# Reading the interface of a minibinder against an OmpA family protein

The target is an OmpA family protein from Pasteurellaceae, possibly a single domain of it, and the binder is a 64-residue minibinder.

Target sequence: MKKLLLSSIVILLTACTSNVYRNVSCAKCGAVAEEINLSADALFKFDKYKLKDLLSEGRVTLDELSEKLISGYTQVQAIELIGHTDRLGNKTYNERLGLNRAKTVRSYLLSHGVDADISVDSKGETEPVTNGCHNLKSPKETRDGRSMSRASDKLRACLQPDRRVVVKVYGIKKVQECKKPNNN

Starting design: VDGRLIELTPKESFELLLELRERYARLVARNGGKVSPKRREAFRAFIAALLEAAREYLEEKRAQ

In silico complex, binder last:
Amino acid sequence: MKKLLLSSIVILLTACTSNVYRNVSCAKCGAVAEEINLSADALFKFDKYKLKDLLSEGRVTLDELSEKLISGYTQVQAIELIGHTDRLGNKTYNERLGLNRAKTVRSYLLSHGVDADISVDSKGETEPVTNGCHNLKSPKETRDGRSMSRASDKLRACLQPDRRVVVKVYGIKKVQECKKPNNN
Amino acid sequence: VDGRLIELTPKESFELLLELRERYARLVARNGGKVSPKRREAFRAFIAALLEAAREYLEEKRAQ
């Protein structure tokens, strides 16, 4: 019948649960939440979001991320991808740009073997991380919602850290972080 | 690529797993109850690890 399949399934379950139980004295190697910031300027051509618009540096970054998610965790259960922009330009456009960039990263990860529940979201320009750019001049914004075509290069460069895709990973890290402390 | 690990207490780890279990249940329901054998086995291992974390949380509370 299927005794060999049952033995293989039991061996696989036993190996996973046996490693967990045999390393249970190191319970600190459990659930992990990790936050990874990806520069949008490193991932995409300016103001772009499609797979074809990924920079070569961007593809290298996403390959490294895929490898980390596949091999650097015992198990990844969920991933949240959150697009962020700077404050320049139209708020509704920026929310959509952030969302589309997160969707492209999701598509890339799935196509590269990441097996997890991957959700996407966008905060647009509402969650900046920069704080020192207010002294730089920018063009006056217009009331028509298309205000930021001519922001100065200095201001745009200062705001670069706000242009990002945040990756939140929820899973289990490998037991090596629970090494016995007898080698401390 | 390097990230910032968010340190979780045993209580936070248990609560996180409960949320992830609910997300997994919704995923399974959306797929008509079909889940690959590999994903089902991975989920069982994940649940076992989180139950161990929950047990440590309760033991930590008793020791205090």
């Amino acid at each position: 019948m299927k005794k060999l399949l049952l033995s293989s399934i039991v061996i696989l379950l036993t190996a996973c649960t046996s490693n967990v139980y045999r390393n249970v004295s190191c319970a600190k190697c459990g659930a992990v939440a990790e936050e990874i910031n990806l520069s949008a300027d490193a991932l995409f051509k300016f103001d772009k979001y499609k797979l074809k618009d990924l920079l070569s540096e961007g593809r290298v970054t996403l390959d490294e991320l895929s490898e980390k998610l596949i091999s650097g965790y015992t198990q990844v259960q969920a991933i949240e991808l959150i697009g962020h922009t700077d404050r320049l330009g139209n708020k509704t456009y920026n929310e959509r740009l952030g969302l589309n960039r997160a969707k492209t990263v999701r598509s890339y990860l799935l196509s590269h073997g990441v097996d997890a529940d991957i959700s996407v979201d966008s905060k647009g320009e509402t969650e900046p991380v920069t704080n020192g750019c207010h002294n730089l001049k920018s063009p006056k914004e217009t009331r028509d919602g298309r205000s930021m075509s001519r922001a100065s290069d200095k201001l745009r460069a200062c705001l670069q850290p706000d242009r990002r895709v945040v990756v939140k990973v929820y899973g289990i890290k490998k037991v090596q972080e629970c090494k016995k402390p007898n080698n401390n | 690529v390097d990230g910032r690990l968010i340190e979780l207490t045993p209580k936070e780890s248990f609560e996180l797993l409960l949320e992830l279990r609910e997300r997994y249940a919704r995923l399974v329901a959306r797929n008509g109850g079909k889940v690959s054998p590999k994903r089902r086995e991975a989920f069982r291992a994940f649940i076992a690890a989180l139950l161990e974390a929950a047990r440590e949380y309760l033991e930590e509370k008793r020791a205090q």

The binder begins with an extended loop that lies along a target strand. Its R4 and I6 pair backbone to backbone with the target's E35 and A33, while its V1 rests against a target helix. Two binder helices cover the neighboring surface. Helix 1 puts L16 and L20 on the target's Y170 and R23 by its E80 and D117. Helix 2 places R39, A42 and F46 along the target's D115, Q75, Q77 and I172.

All structures and binding outcomes here are predicted by computer, and none has been measured. Each trial modifies the parent, meaning the best design so far.

## Trial 1: G3->H

G3->H, in the binder's opening loop, is predicted to diminish binding. The glycine backbone hydrogen bonds to the target's E34, whereas the histidine variant has no reliable pose. Glycine allows backbone angles that other residues resist, and the loop may need that freedom.

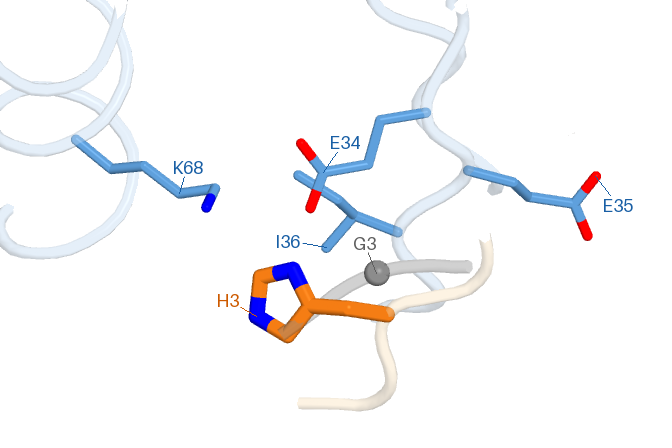
G3->H near target residues E34, E35, I36 and K68, with the old side chain gray, the new one orange and the target's residues blue. Only one of the repeated predictions is pictured each time, with dashes for its possible hydrogen bonds; a bond that most other predictions lack is treated as absent in the text.

## Trial 2: L8->K

With L8->K, predicted binding is sharply reduced. This loop leucine only grazes the target's A31 and A33, and the lysine variant cannot be placed confidently. So light a contact hardly explains the loss. Perhaps the leucine supports the binder's own loop, or a charge sits poorly beside these nonpolar residues.

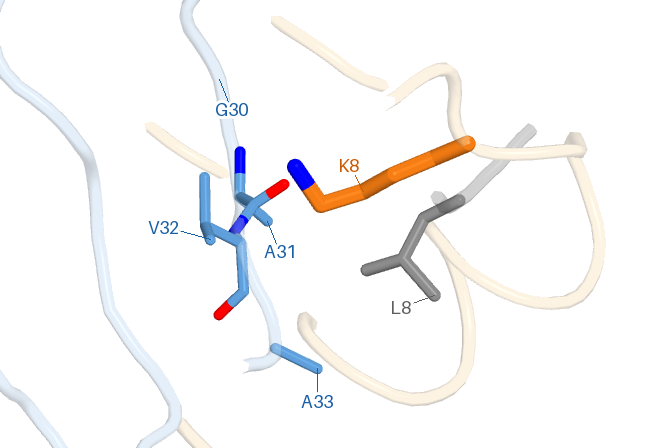
L8->K laid onto the parent's pose, by target residues G30 to A33.

## Trial 3: R23->K

R23->K makes the modelled interaction weaker. From helix 1, the arginine forms salt bridges with the target's E80 and D117, but with lysine the docking becomes uncertain. The charge is the same, so arginine's reach and broad guanidinium group are probably what let it span both acids.

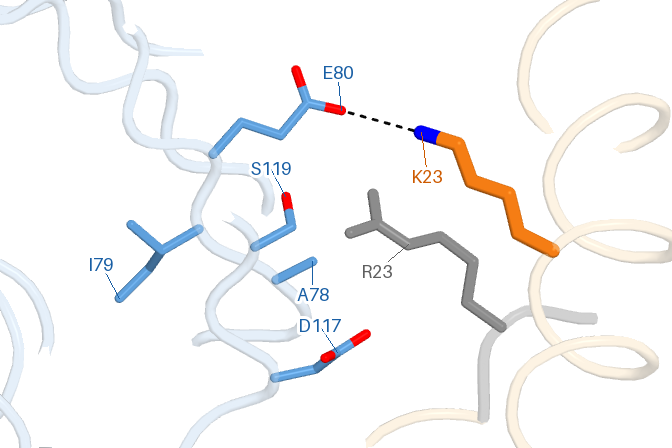
R23->K with target residues A78, I79, E80, D117 and S119.

## Trial 4: R4->K

R4->K leaves predicted binding essentially unchanged. The loop keeps its backbone pairing with the target's E35 but loses the salt bridge to it. Elsewhere, the binder's R39 gains a hydrogen bond to the backbone of target D115. The salt bridge at position 4 looks dispensable, and the parent stays.

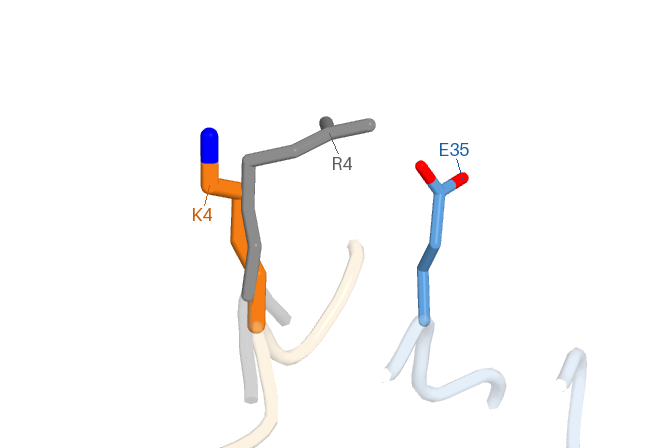
R4->K beside target E35, with the parent laid onto the new pose.

## Trial 5: L16->Y

The change L16->Y in helix 1 reduces predicted binding. Leucine lies against the target's Y170, and the tyrosine variant gives no dependable arrangement. Aromatic rings can stack well, but this spot may lack room for a larger, stiffer side chain.

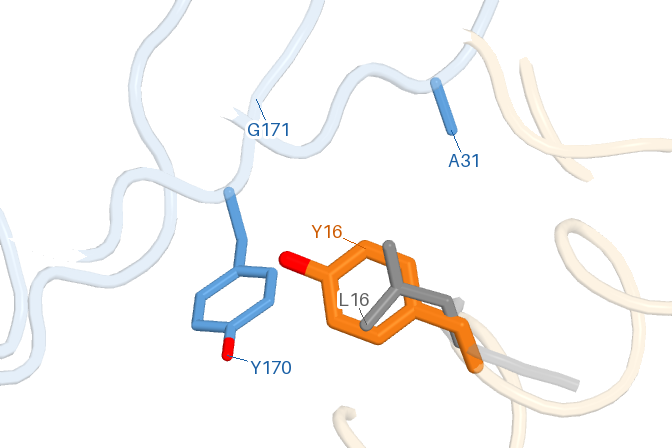
L16->Y laid onto the parent's pose, near target A31, Y170 and G171.

## Trial 6: I6->Y and L8->H

Together, I6->Y and L8->H are predicted to diminish binding severely. The binder's I6 pairs with and rests on the target's A33, while L8 brushes A31 and A33. No convincing complex emerges once both become more polar rings. Strand pairing may suffer, though the loss cannot be assigned to either change.

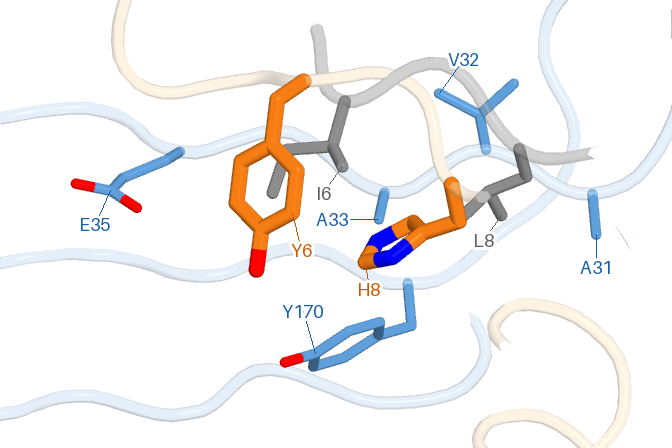
I6->Y and L8->H laid onto the parent's pose, with target A31, V32, A33, E35 and Y170.

## Trial 7: A42->S and F46->A

The modelled interaction gets weaker with A42->S and F46->A, both in helix 2. In the parent, A42 touches the target's Q75 and F46 covers its Q77 and I172. The variant's placement is unclear. Removing the ring strips away much nonpolar surface, but serine is also less favorable in a helix, so either could contribute.

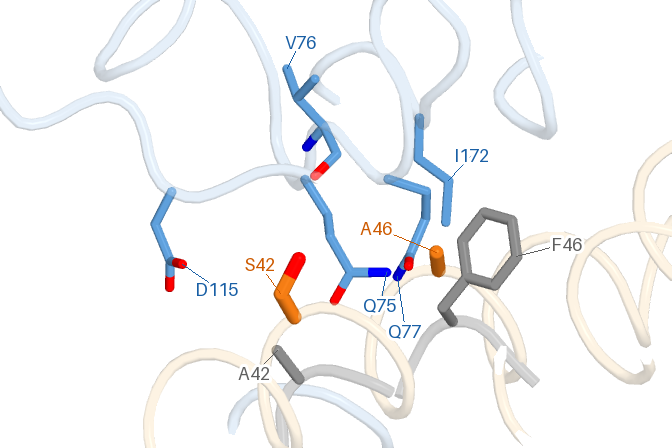
A42->S and F46->A laid onto the parent's pose, with target Q75, V76, Q77, D115 and I172.

## Trial 8: L50->G

L50->G lowers predicted binding. This helix 2 leucine has no consistent contact with the target, so lost contacts don't explain why the variant fails to settle into a pose. Glycine may loosen the helix or the binder's own core.

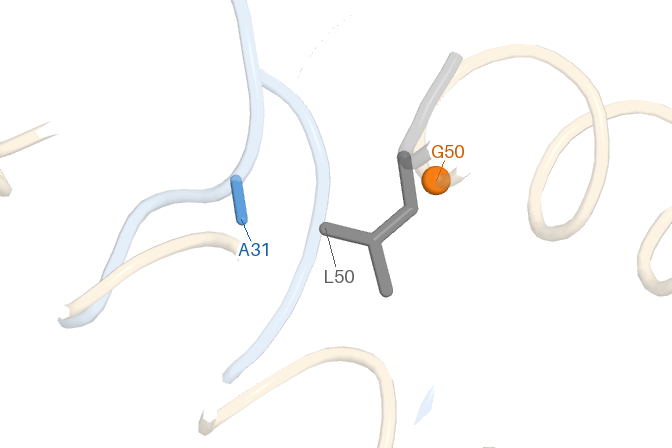
L50->G laid onto the parent's pose, near target A31.

## Trial 9: A42->P and F46->L

Predicted binding falls steeply with A42->P and F46->L. The parent's packing against target Q75, Q77 and I172 gives way to an uncertain pose. Proline lacks the backbone NH that a helix needs, and leucine offers less flat surface than phenylalanine. Helix disruption is plausible, but the effects are not separated.

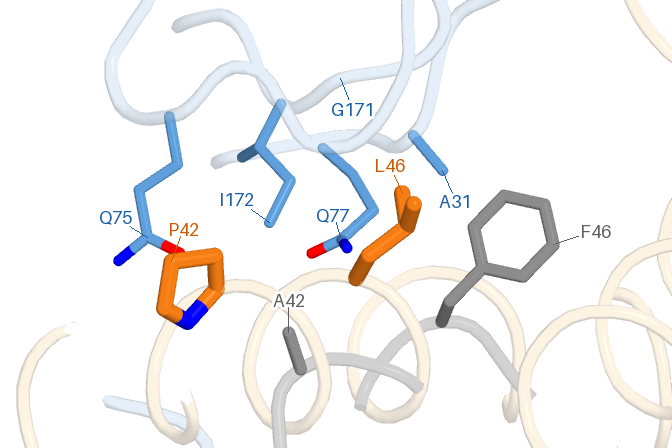
A42->P and F46->L with target A31, Q75, Q77, G171 and I172.

## Trial 10: R39->P

R39->P is predicted to diminish binding. The arginine, early in helix 2, forms a salt bridge with the target's D115, and the proline variant has no trustworthy pose. Proline removes the charge and constrains the backbone, and either might account for the result.

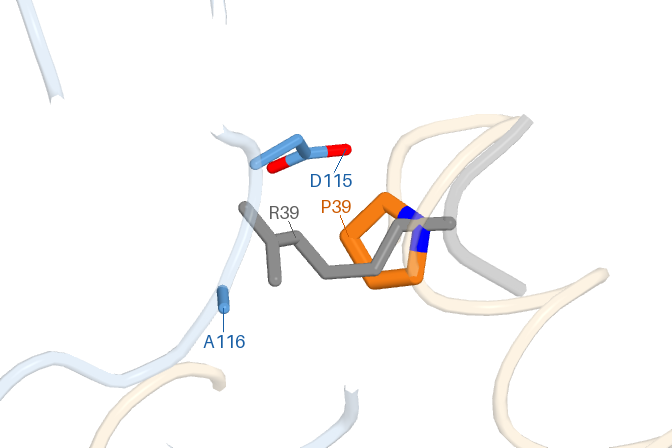
R39->P laid onto the parent's pose, beside target D115 and A116.

## Trial 11: E41->K

With E41->K, predicted binding is improved. Neither residue makes steady contact with the target from this helix 2 position, although the pose shifts. Direct contacts offer no explanation. Reversing the charge might suit the acidic patch around target D115 and D117 at longer range. This variant becomes the parent.

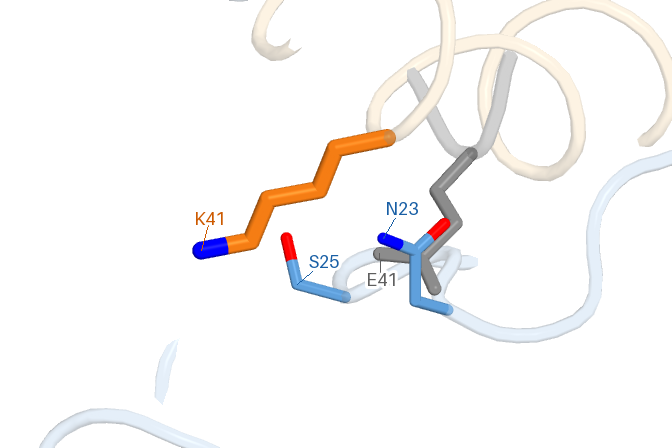
E41->K with target N23 and S25, the previous parent laid onto the new pose.

## Trial 12: L20->M

L20->M is predicted to boost binding greatly. In the current parent, this helix 1 leucine touches the target's Q77, Y170 and G171. Methionine keeps Y170 and trades the others for A78 as the pose adjusts. The binder's V1 gains packing on target T61, and its I6 on target E35.

Methionine is flexible and unbranched, which may let the whole binder seat more comfortably. The gain comes even though the binder's E19 now lies near the like-charged target E80. M20 is carried forward.

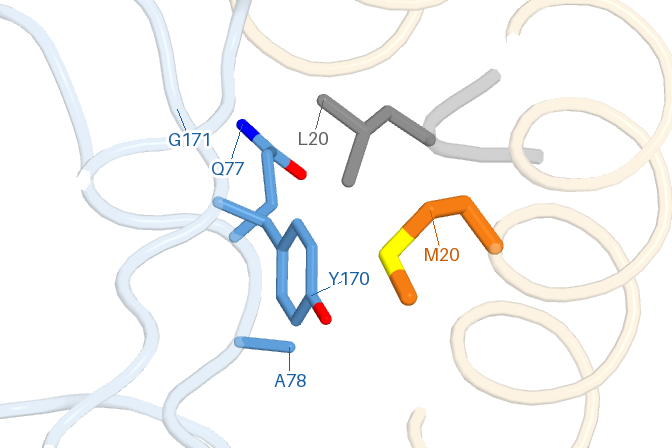
L20->M among target Q77, A78, Y170 and G171.

## Trial 13: V1->W

V1->W weakens the modelled interaction. At the binder's tip, valine rests on the target's T61, E64 and L65, with a backbone hydrogen bond to E64. Tryptophan extends that packing to I36 and K68, and in the shifted pose the binder's I6 touches target E34.

However, the hydrogen bond to E64 disappears, as does the one from binder G3 to target E34. The bulky ring seems to buy surface contact at the cost of the loop's backbone alignment.

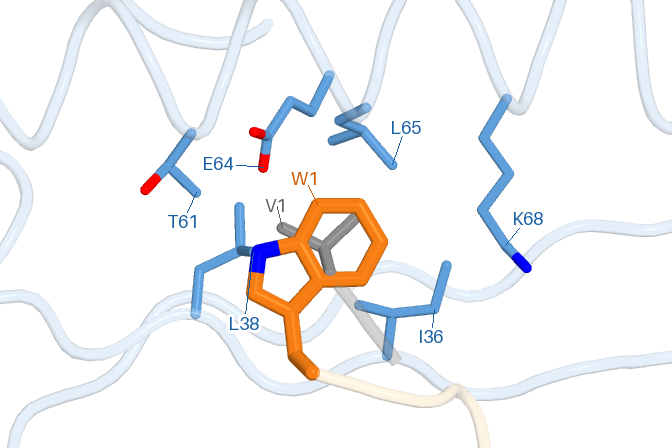
V1->W with target I36, L38, T61, E64, L65 and K68, the parent laid onto the new pose.

## Trial 14: F43->L

After F43->L, predicted binding is much reduced. From helix 2, both side chains lie against the target's Q77, and the leucine variant even adds a backbone hydrogen bond to it. The pose moves, and the binder's I6 loses its packing on target E35. These differences scarcely explain so large a drop. The ring may help hold the binder's helices in position.

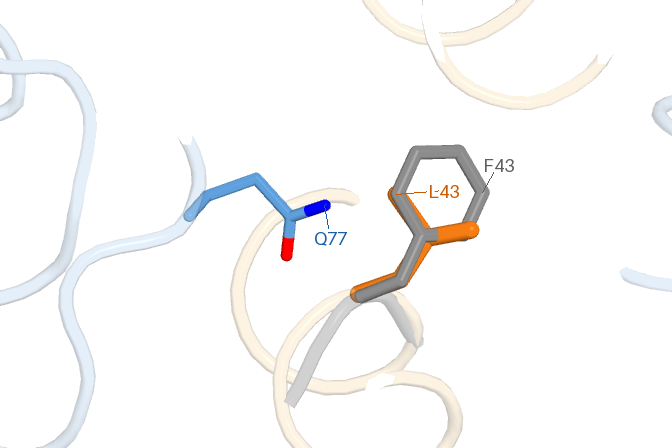
F43->L beside target Q77, with the parent laid onto the new pose.

## Trial 15: I6->F

I6->F is predicted to diminish binding. The loop's backbone pairing with target A33 survives, but isoleucine's packing on target A33 and E35 is lost. A compact, beta-branched side chain appears to fit this strand better than a ring, consistent with the earlier trial that included I6->Y.

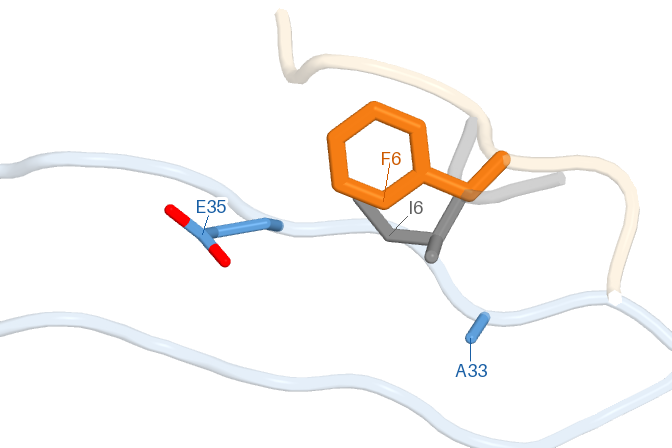
I6->F next to target A33 and E35.

## Trial 16: L50->W

Predicted binding is about the same with L50->W. The leucine now touches the target's V32. Tryptophan keeps that contact, reaches A31 and hydrogen bonds to the backbone of G171.

The pose shifts too. Binder I6 gains packing on target E34, R23 a hydrogen bond to target D117, and A42 one to target Q75. Meanwhile, binder R23 leaves target A78, F46 leaves target I172, and R39 loses its hydrogen bond to the target D115 backbone. Gains and losses seem to cancel, and the parent keeps L50.

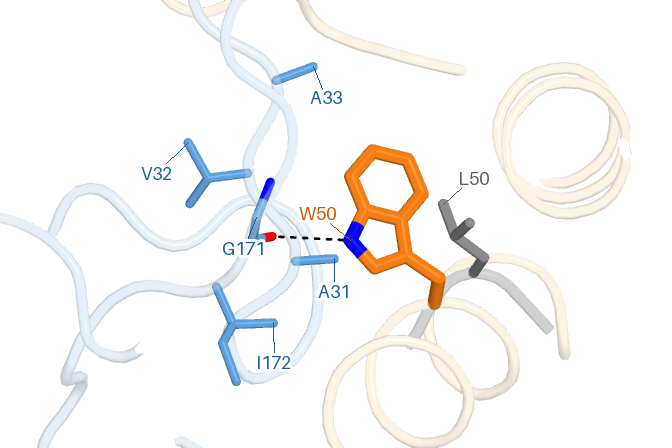
L50->W with target A31, V32, A33, G171 and I172.

## Trial 17: R30->Y and F46->Y

The modelled interaction gets stronger with R30->Y and F46->Y. In helix 1, R30 gives up a salt bridge to target D117, and its replacement makes no lasting contact. In helix 2, Y46 retains phenylalanine's packing on target Q77, Y170 and G171, exchanges V32 and I172 packing for A31, and hydrogen bonds to the V32 backbone.

As the pose shifts, binder R23 gains hydrogen bonds to the target's I79 and D117 backbones, and binder K38 forms a salt bridge with target D115. Binder M20 loses target A78, and R39 loses its hydrogen bond to the target D115 backbone. The Y46 hydroxyl is an appealing explanation, but neither change was tested alone. Both are kept.

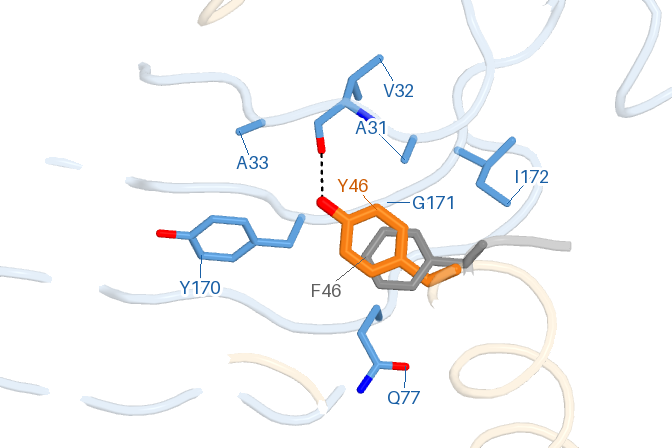
F46->Y with target A31, V32, A33, Q77, Y170, G171 and I172.

## What the target wants

The best design combines E41->K, L20->M, R30->Y and F46->Y. Its interface is modelled with confidence, and its predicted binding is far better than the starting design's.

Final design: VDGRLIELTPKESFELLLEMRERYARLVAYNGGKVSPKRRKAFRAYIAALLEAAREYLEEKRAQ

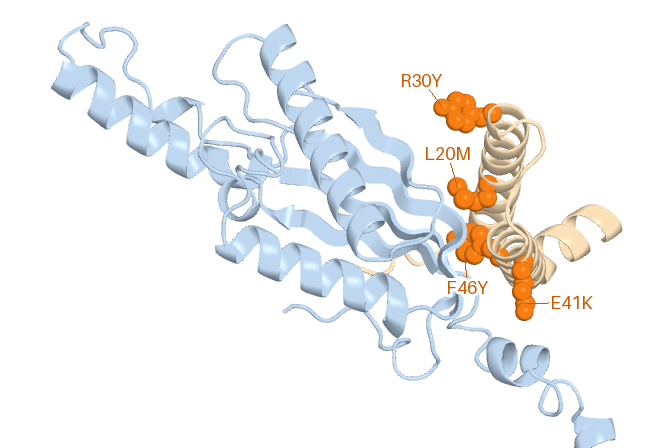
The final complex, with the target pale blue, the binder pale orange and side chains that differ from the start as orange spheres.

Along the target's A33 to E35 strand, the predictions favor an extended binder loop with its backbone hydrogen bonds intact. That means valine at 1, glycine at 3, isoleucine at 6 and leucine at 8, while position 4 accepts arginine or lysine.

Over the target's Q77 and Y170, they favor leucine at binder position 16, flexible methionine at 20 and aromatic rings at 43 and 46, where tyrosine can also reach the target's V32 backbone. Position 50 tolerates leucine or tryptophan.

Facing the target's acidic E80, D115 and D117, they favor positive binder residues: arginine specifically at 23, with K38 and R39 by D115. Lysine is also preferred to glutamate at 41, outside the direct interface.

The predictions argue against bulky rings in the opening loop or at 16, a lysine at 8, shrinking F43, and proline or glycine at the helix 2 positions tried. Extra contacts alone are no guarantee of better predicted binding, especially when they displace backbone hydrogen bonds.